A nanobody against a thioredoxin family protein from Algoriphagus

A methionine on a helix of the target, a thioredoxin family protein from an unclassified Algoriphagus, offers its flexible, nonpolar side chain to all that approach this site. A leucine and a tyrosine follow it in the chain, with loop glycines and a strand valine completing the patch. The binder is a nanobody (VHH) of 126 residues. All structures here are models, and the effects on binding are computed estimates that no experiment has tested.

The target sequence, which may be one domain of the protein, is: MSTLPKTKVKILHSSCCSIFPPIREQVERVAAGKNIQVEVEELSEMKDTMLYGALRFPSLVIHGKVYSYDEYAEDEKLVALLK

The starting nanobody is: QVQLVESGGGLVQAGGSLRLSCAVSGRTSSIYAIGWFRQAPGKEREFVAGIVWIVGFTYVADSAKGRFTISRDNAKNSVYLQMDSLKPEDTALYYCAAWLLGVTGPIEGPESYAYWGQGTQVTVSS

Computed backbone of the complex, before any changes:
Amino acid sequence: MSTLPKTKVKILHSSCCSIFPPIREQVERVAAGKNIQVEVEELSEMKDTMLYGALRFPSLVIHGKVYSYDEYAEDEKLVALLK
Amino acid sequence: QVQLVESGGGLVQAGGSLRLSCAVSGRTSSIYAIGWFRQAPGKEREFVAGIVWIVGFTYVADSAKGRFTISRDNAKNSVYLQMDSLKPEDTALYYCAAWLLGVTGPIEGPESYAYWGQGTQVTVSS
């Protein structure tokens, strides 16, 4: 069977810290609740995260735009970015 | 507050090479990254390569990987695009652009960039 197109999500983590909130799990859960297919990538090395200019971490890259996670942490806000 | 001047364009045979220069002046301490974009007639502006100014990390678009190299000369405040193995499909007006510190967005996205040069024409004949 063919798969539906997946929404690509990049989670940008700070390279200085080892504690990461379970953002991948949240993204996968809220996407599943709306029948949205997602592909999640987590980046933490400076050579990768600096390509997005993020100054606050964690951040999300969705549909080519960068979002601060703290502004979109609520499930309803997060799922709106995935659509 | 930032000025960008491209040079080095011209006519070249397929398989040939050119080196483009982007001279950067003004408030260069405010620059986060420099990118090269190109636009062919009837097409949208396309990211080619970029460099994160202060650390030198580079990113090259898939269409240019293995053929184009971006580099900088901090002493001259200049960024270079070395273009090798040129193809007719590379024919375009090439722009350099400056992405300022404090702005987020992907390095390949033109909306990340605040200042743009006037462009230098590259024409590749077969």
């Amino acid at each position: 069977m063919s798969t539906l197109p997946k929404t690509k999500v990049k989670i940008l983590h700070s390279s200085c810290c080892s504690i990461f909130p379970p953002i991948r799990e949240q993204v996968e859960r809220v996407a599943a609740g709306k029948n949205i297919q997602v592909e999640v990538e987590e980046l933490s090395e400076m050579k990768d995260t600096m390509l997005y200019g993020a100054l606050r971490f964690p951040s999300l890259v969705i549909h080519g735009k960068v979002y601060s996670y703290d502004e979109y942490a609520e499930d309803e806000k997060l799922v709106a970015l995935l659509k | 507050q930032v000025q960008l001047v491209e040079s080095g364009g011209g006519l070249v045979q397929a398989g040939g090479s050119l080196r483009l220069s982007c001279a950067v002046s003004g408030r260069t301490s405010s620059i986060y990254a420099i990118g090269w974009f190109r636009q062919a007639p009837g097409k949208e502006r396309e990211f080619v390569a970029g460099i994160v100014w202060i650390v030198g990390f580079t990113y090259v678009a898939d269409s240019a990987k293995g053929r184009f190299t971006i580099s900088r000369d901090n002493a001259k405040n200049s960024v270079y695009l070395q273009m090798d193995s040129l193809k007719p499909e590379d024919t375009a007006l090439y722009y350099c652009a400056a992405w300022l510190l404090g702005v987020t967005g992907p390095i390949e996205g033109p909306e990340s960039y605040a200042y743009w040069g006037q462009g230098t024409q590259v024409t590749v004949s077969s």

Residues are numbered sequentially along each chain, without an antibody numbering scheme. In the starting model, the binder's CDR1 meets target Met50 and Gly53, and CDR2 lies along target Met46, Lys47, Met50 and Leu51. CDR3 covers target Leu51 through Gly53 and reaches Gly64 and Val66. Each variant is made from, and compared with, the best design so far, called the parent.

Gly102Leu adds a side chain at a CDR3 position that only grazes target Leu55. Applied to the parent, it is predicted to be about binding-neutral, and it is not carried forward. The leucine also just brushes Leu55, although the binder's Thr104 now rests against that residue. Position 102 appears to lie at the rim, where extra nonpolar bulk fits but buries little.

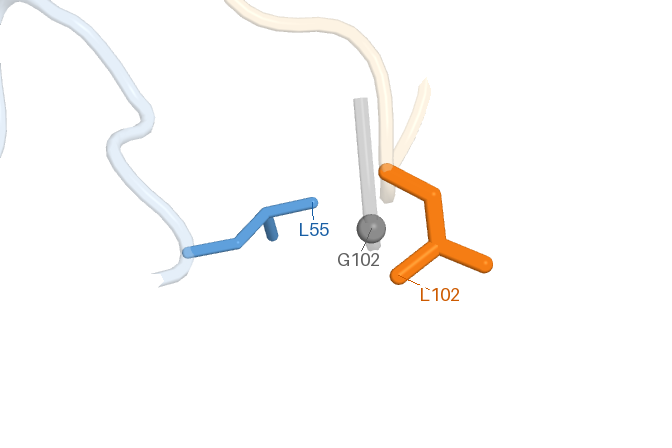
Gly102Leu near target Leu55, with the old side chain in gray, the new one in orange and target residues in blue, as in all the close-ups. Each close-up shows one of several predicted models, with close polar atoms joined by dashes; the text goes by what most predictions agree on, which may be fewer bonds.

Trp99Phe shrinks the CDR3 ring that lies over target Leu51, Tyr52 and Gly53. With this substitution, predicted binding comes out far weaker than for the parent. The model cannot place the variant reliably, so there are no new contacts to read. Phenylalanine is still aromatic, which suggests that the breadth of the indole matters for covering this stretch.

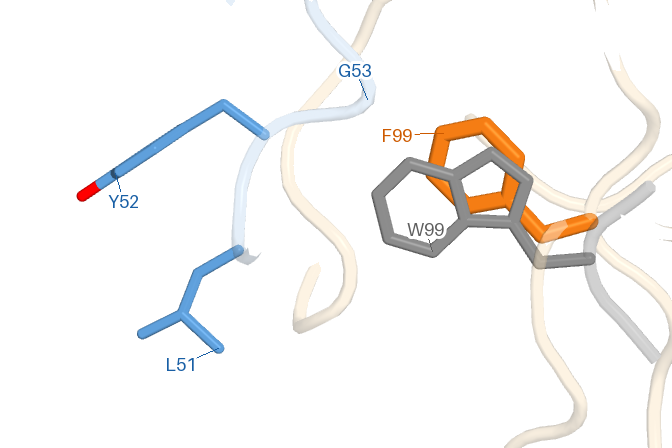
Trp99Phe with target Leu51, Tyr52 and Gly53.

Phe57Gly removes the CDR2 side chain that sits against target Met46, Lys47 and Met50. The variant is predicted to lose a great deal of affinity, and it has no dependable bound arrangement. Glycine probably leaves the methionines and the hydrocarbon stem of the lysine uncovered, and it may also loosen the binder's backbone.

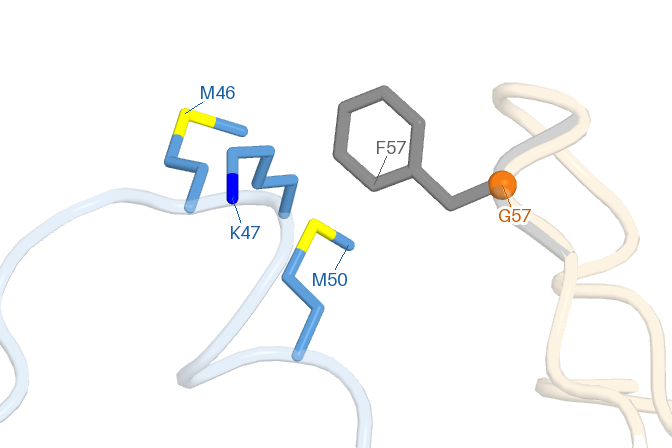
Phe57Gly, laid onto the parent's pose, with target Met46, Lys47 and Met50.

Phe57Ile replaces the same ring, on the same helical patch, with a branched aliphatic group. Swap it in and the nanobody ends up a stronger binder in the prediction, so this variant becomes the parent. Ile57 keeps the contacts with target Met46, Lys47 and Met50. Since the partners are unchanged, the gain is plausibly one of fit, with a compact side chain nesting among these flexible ones more easily than a flat ring.

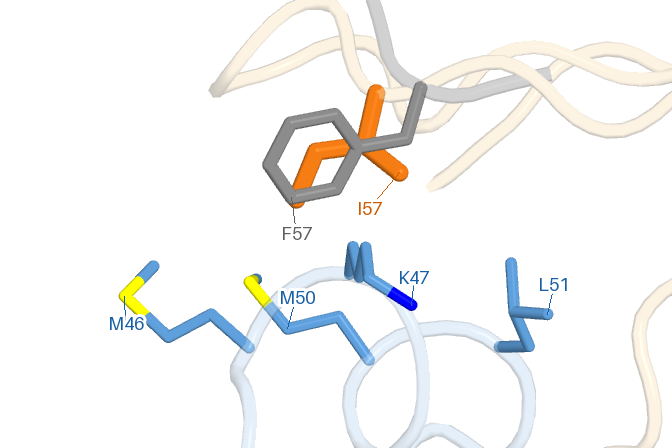
Phe57Ile with target Met46, Lys47, Met50 and Leu51.

Ile57Trp puts the largest aromatic side chain where isoleucine touches target Met46, Lys47 and Met50. The substitution strongly disfavors predicted binding, and Ile57 stays. No trustworthy complex emerges. Taken with glycine, phenylalanine and isoleucine, the result suggests that this position needs nonpolar filling but has limited room.

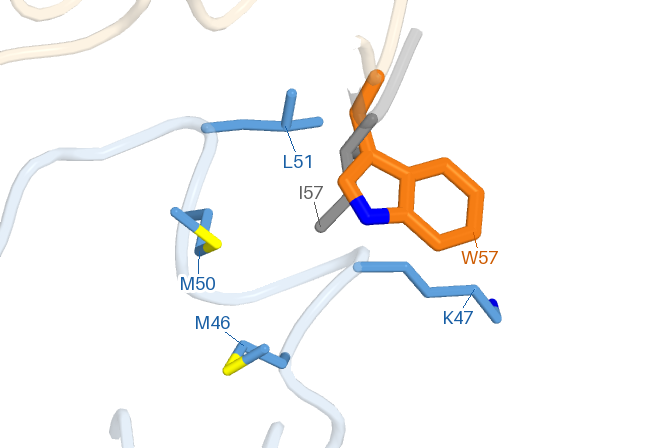
Ile57Trp with target Met46, Lys47, Met50 and Leu51.

Pro106Asp brings a negative charge to a CDR3 position that leans on target Tyr52. With it, computed binding comes out much weaker than for the parent. The nanobody takes a different pose, in which Asp106 lies against target Arg56 and forms a salt bridge with it. That ion pair evidently does not make up for the original arrangement, where proline likely both shapes the loop and gives the tyrosine a nonpolar partner.

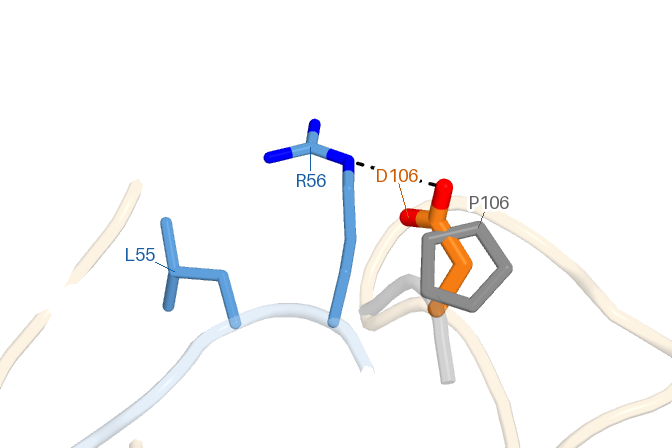
Pro106Asp, with the parent laid onto the new pose, beside target Leu55 and Arg56.

Ile54Tyr + Tyr59Ile changes two CDR2 residues: Ile54 has no consistent contact with the target, while Tyr59 lies against target Leu51. This variant is predicted to lose much of its affinity, and its position on the target is uncertain. Removing the ring from Leu51 is a plausible cause, but a tyrosine at 54 could also disturb the loop, and the two effects cannot be separated.

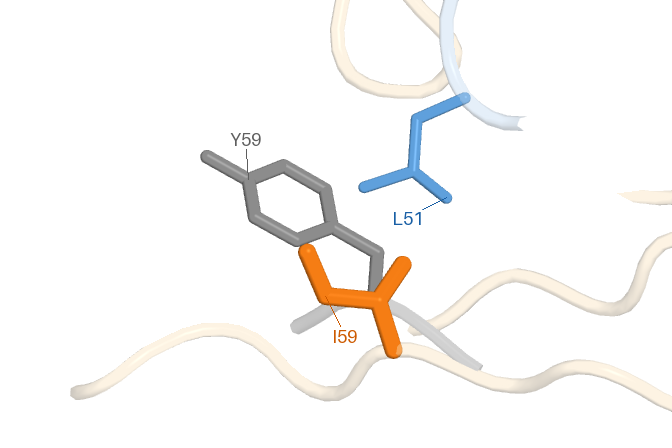
Tyr59Ile, one substitution of the pair, with target Leu51.

Ile57Leu + Gly105Asp alters the side chain on target Met46, Lys47 and Met50, together with a CDR3 glycine whose backbone hydrogen-bonds to that of target Tyr52. Swap in both and the nanobody ends up a far weaker binder by prediction, with no reliable placement. Leucine is the milder change chemically, so suspicion falls on the aspartate, which adds bulk and charge where the two main chains meet. Neither is tested alone.

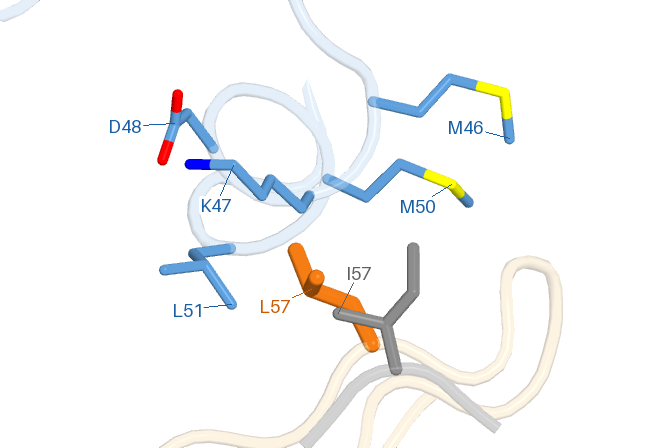
Ile57Leu from this pair, laid onto the parent's pose, with target Met46, Lys47, Asp48, Met50 and Leu51.

Tyr32Gln replaces the CDR1 residue that hydrogen-bonds to the backbone of target Met50 and rests on Met50 and Gly53. Applied to the parent, it heavily disfavors modeled binding. The model finds no convincing way to dock the variant. Glutamine can form hydrogen bonds, but it presumably cannot supply the rigid, flat surface that tyrosine lays against the methionine and the glycine.

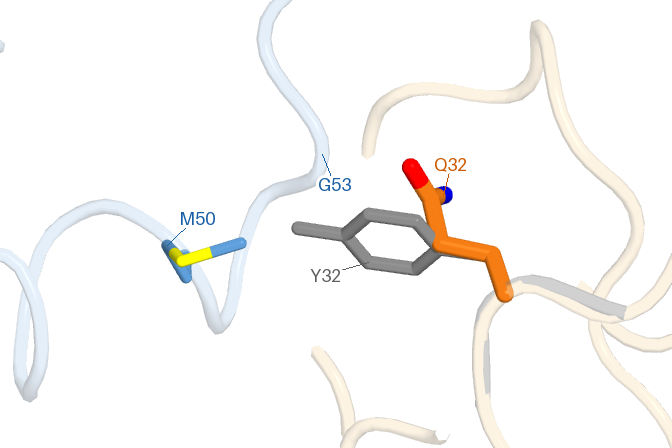
Tyr32Gln, laid onto the parent's pose, with target Met50 and Gly53.

Ser112Ile changes a CDR3 residue that makes no lasting contact with the target. With it, predicted binding comes out stronger than for the parent, and the variant becomes the new parent, carrying Ile57 and Ile112. The isoleucine stays clear of the target too, so the contacts do not explain the gain. An effect on the conformation of CDR3 is possible but unproven.

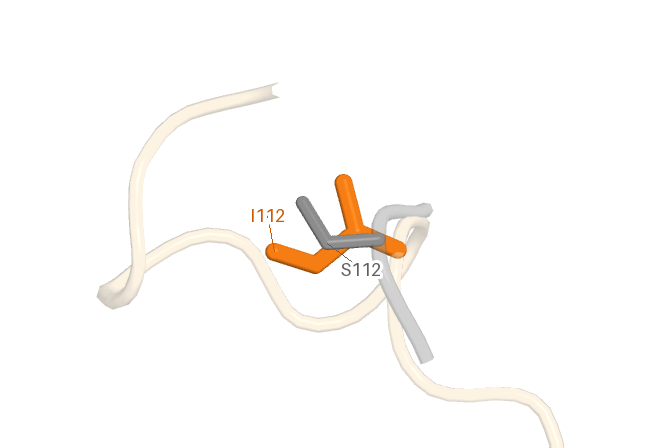
Ser112Ile, with no target residue close enough to be drawn.

Tyr32Asn puts a short amide in place of the tyrosine that touches target Met50 and Gly53 and bonds to the Met50 backbone. The variant suffers a large predicted loss of affinity and cannot be placed with any certainty. Amides of both lengths now fare badly here, which supports the idea that the ring and the reach of its hydroxyl are needed.

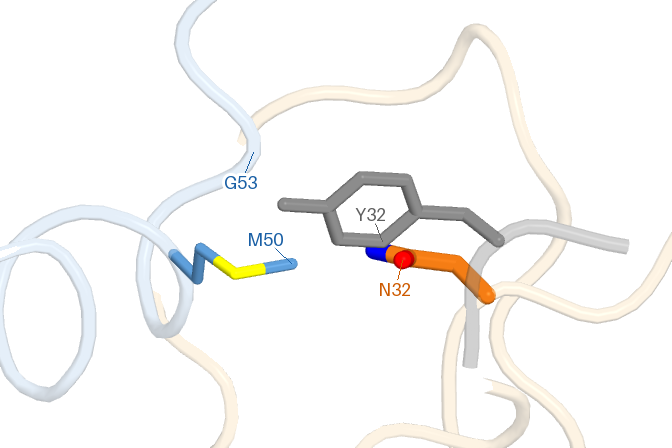
Tyr32Asn with target Met50 and Gly53.

Ile54Trp + Tyr59Asn again changes the CDR2 isoleucine that has no regular target partner and the tyrosine that covers target Leu51. Swap in this pair and the nanobody ends up a weaker binder in the model, though the drop is less severe than with the earlier pair. Asn59 still touches Leu51, Trp54 finds no steady partner, and the binder's Val52 loses its contact with target Met50, hinting at a shift in CDR2. Both pairs add a ring at 54 and remove one at 59, so either change could be responsible.

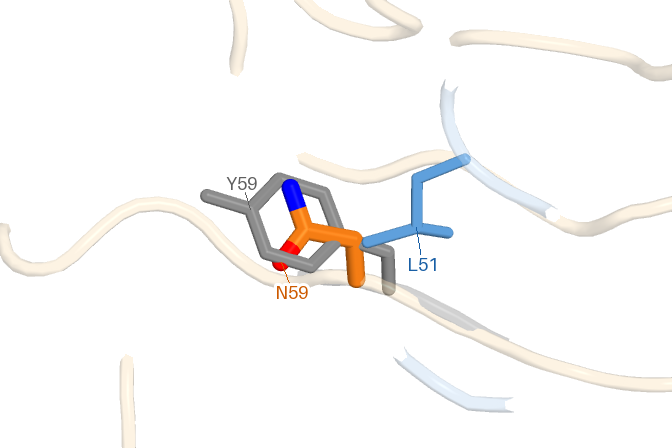
Tyr59Asn, one substitution of the pair, with target Leu51.

Ile57Phe + Gly105Trp restores the original ring on target Met46, Lys47 and Met50, and enlarges the glycine that pairs with the backbone of target Tyr52. Applied to the parent, the combination is computed to disfavor binding sharply, and it yields no credible pose. Phe57 is less favorable than isoleucine but docks well in the starting design, so the tryptophan is the likelier cause. As with aspartate, a side chain at 105 may obstruct the close approach of the backbones.

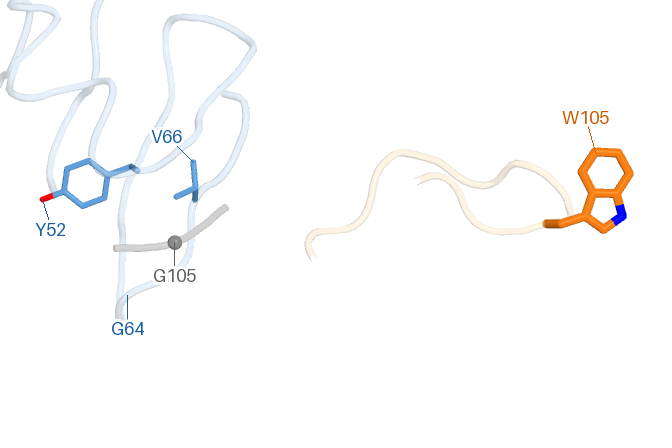
Gly105Trp from this pair, laid onto the parent's pose, with target Tyr52, Gly64 and Val66.

Val52Ile + Gly109Tyr lengthens a CDR2 side chain that touches target Met50, and adds a ring at a CDR3 position with no persistent target contact. With the pair, binding is predicted to come out stronger than for the parent, and both substitutions are carried forward. The binder's Ile52 stays on Met50 and Tyr109 reaches target Gly64, while Ile57 gives up Met50 but keeps Met46 and Lys47. Fuller coverage of the methionine or a ring over the exposed glycine backbone could each help, and the credit cannot be divided.

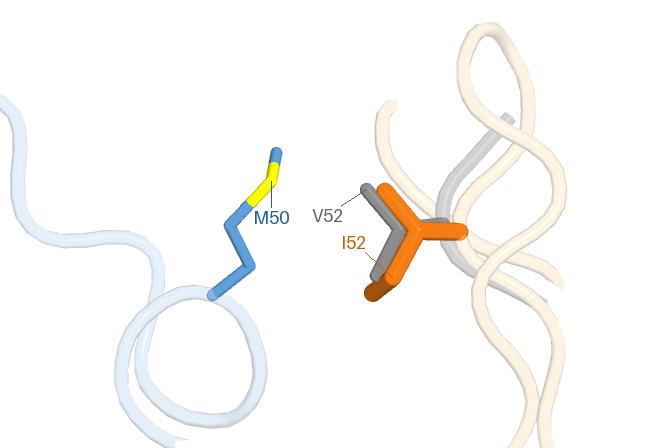
Val52Ile, one substitution of the pair, with target Met50.

Ile107Phe changes a CDR3 residue that meets target Leu51 through both its side chain and a backbone-to-backbone hydrogen bond. The variant is expected to lose affinity by a wide margin. Phe107 retains both interactions, so the contacts alone do not account for the drop. The larger, rigid ring may simply fit less well beside the leucine.

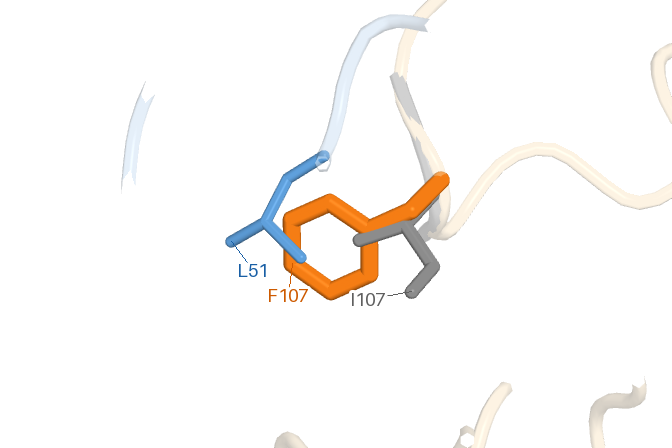
Ile107Phe with target Leu51.

Thr104Asn + Pro106Gln places amides at two CDR3 positions, where threonine touches target Val66 and proline touches target Tyr52 and Gly64. Swap them in and the nanobody ends up a much weaker predicted binder, without a settled pose. Both changes make a largely nonpolar contact more polar. Losing the proline could be enough, given the result with Pro106Asp, which leaves the role of Thr104 open.

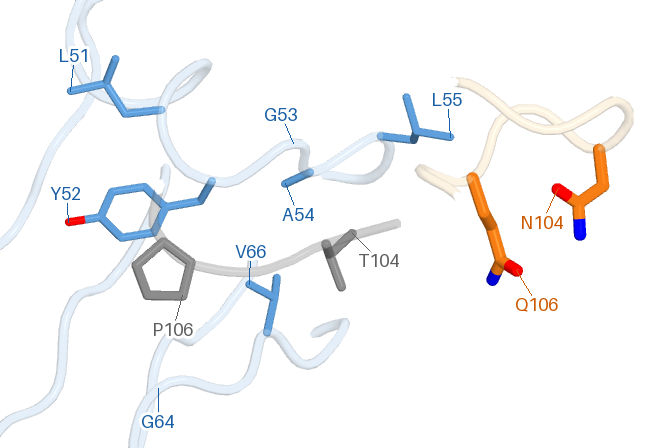
Thr104Asn + Pro106Gln, laid onto the parent's pose, with target Leu51 through Leu55, Gly64 and Val66.

Trp99Arg trades the indole over target Leu51, Tyr52 and Gly53 for a long, positively charged side chain. Applied to the parent, it greatly disfavors predicted binding. Arg99 hydrogen-bonds to the backbone of Leu51 and Tyr52, and the binder's Ile57 regains target Met50, but the tryptophan's packing is gone. Together with Trp99Phe, this suggests that neither a smaller ring nor new polar bonds can replace the broad indole surface.

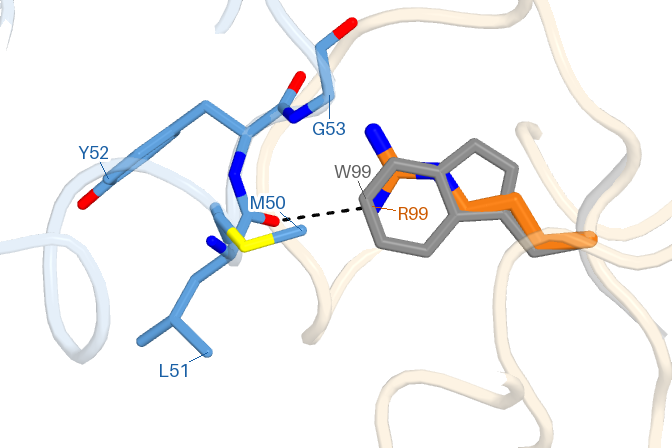
Trp99Arg with target Met50, Leu51, Tyr52 and Gly53.

The best design overall carries Val52Ile + Phe57Ile + Gly109Tyr + Ser112Ile. It is predicted to bind far better than the starting nanobody, and its interface is modeled with confidence.

Its sequence is: QVQLVESGGGLVQAGGSLRLSCAVSGRTSSIYAIGWFRQAPGKEREFVAGIIWIVGITYVADSAKGRFTISRDNAKNSVYLQMDSLKPEDTALYYCAAWLLGVTGPIEYPEIYAYWGQGTQVTVSS

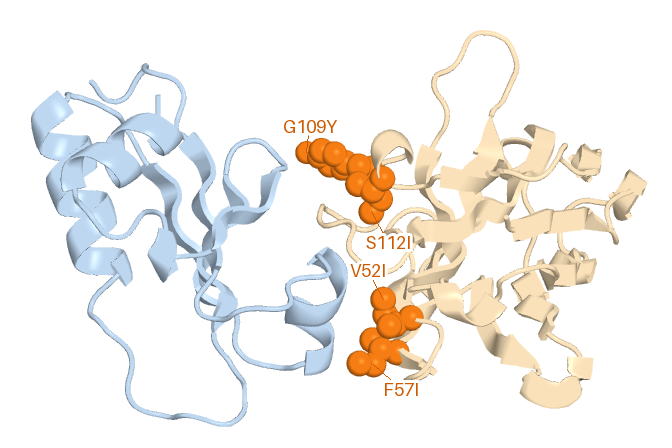
The whole final complex, with the target in pale blue, the binder in pale orange and the side chains that differ from the start as orange spheres.

The predictions favor a binder that covers target Met50 through Gly53 with close-fitting, mostly nonpolar side chains and hydrogen-bonds to the backbone there. The clearest requirements are the binder's Tyr32, on Met50 and Gly53, and Trp99, across Leu51, Tyr52 and Gly53. On the helix, they favor a medium-sized branched residue at binder position 57, against target Met46 and Lys47, while the binder's Ile52 and Val55 cover Met50. Target Leu51 is best served by Ile107, with Tyr59 worth keeping on the evidence of paired changes.

In CDR3, the models favor Pro106 against target Tyr52 and, less directly, Gly105 for the backbone pairing. Tyr109 over target Gly64 is supported only in combination with Ile52, and Ile112 helps for reasons the contacts do not reveal. The predictions argue against emptying position 57 or giving it a tryptophan, putting phenylalanine at 107 or 99, adding a side chain at 105, and replacing the central rings or the proline with polar or charged residues, even when a new hydrogen bond or salt bridge appears.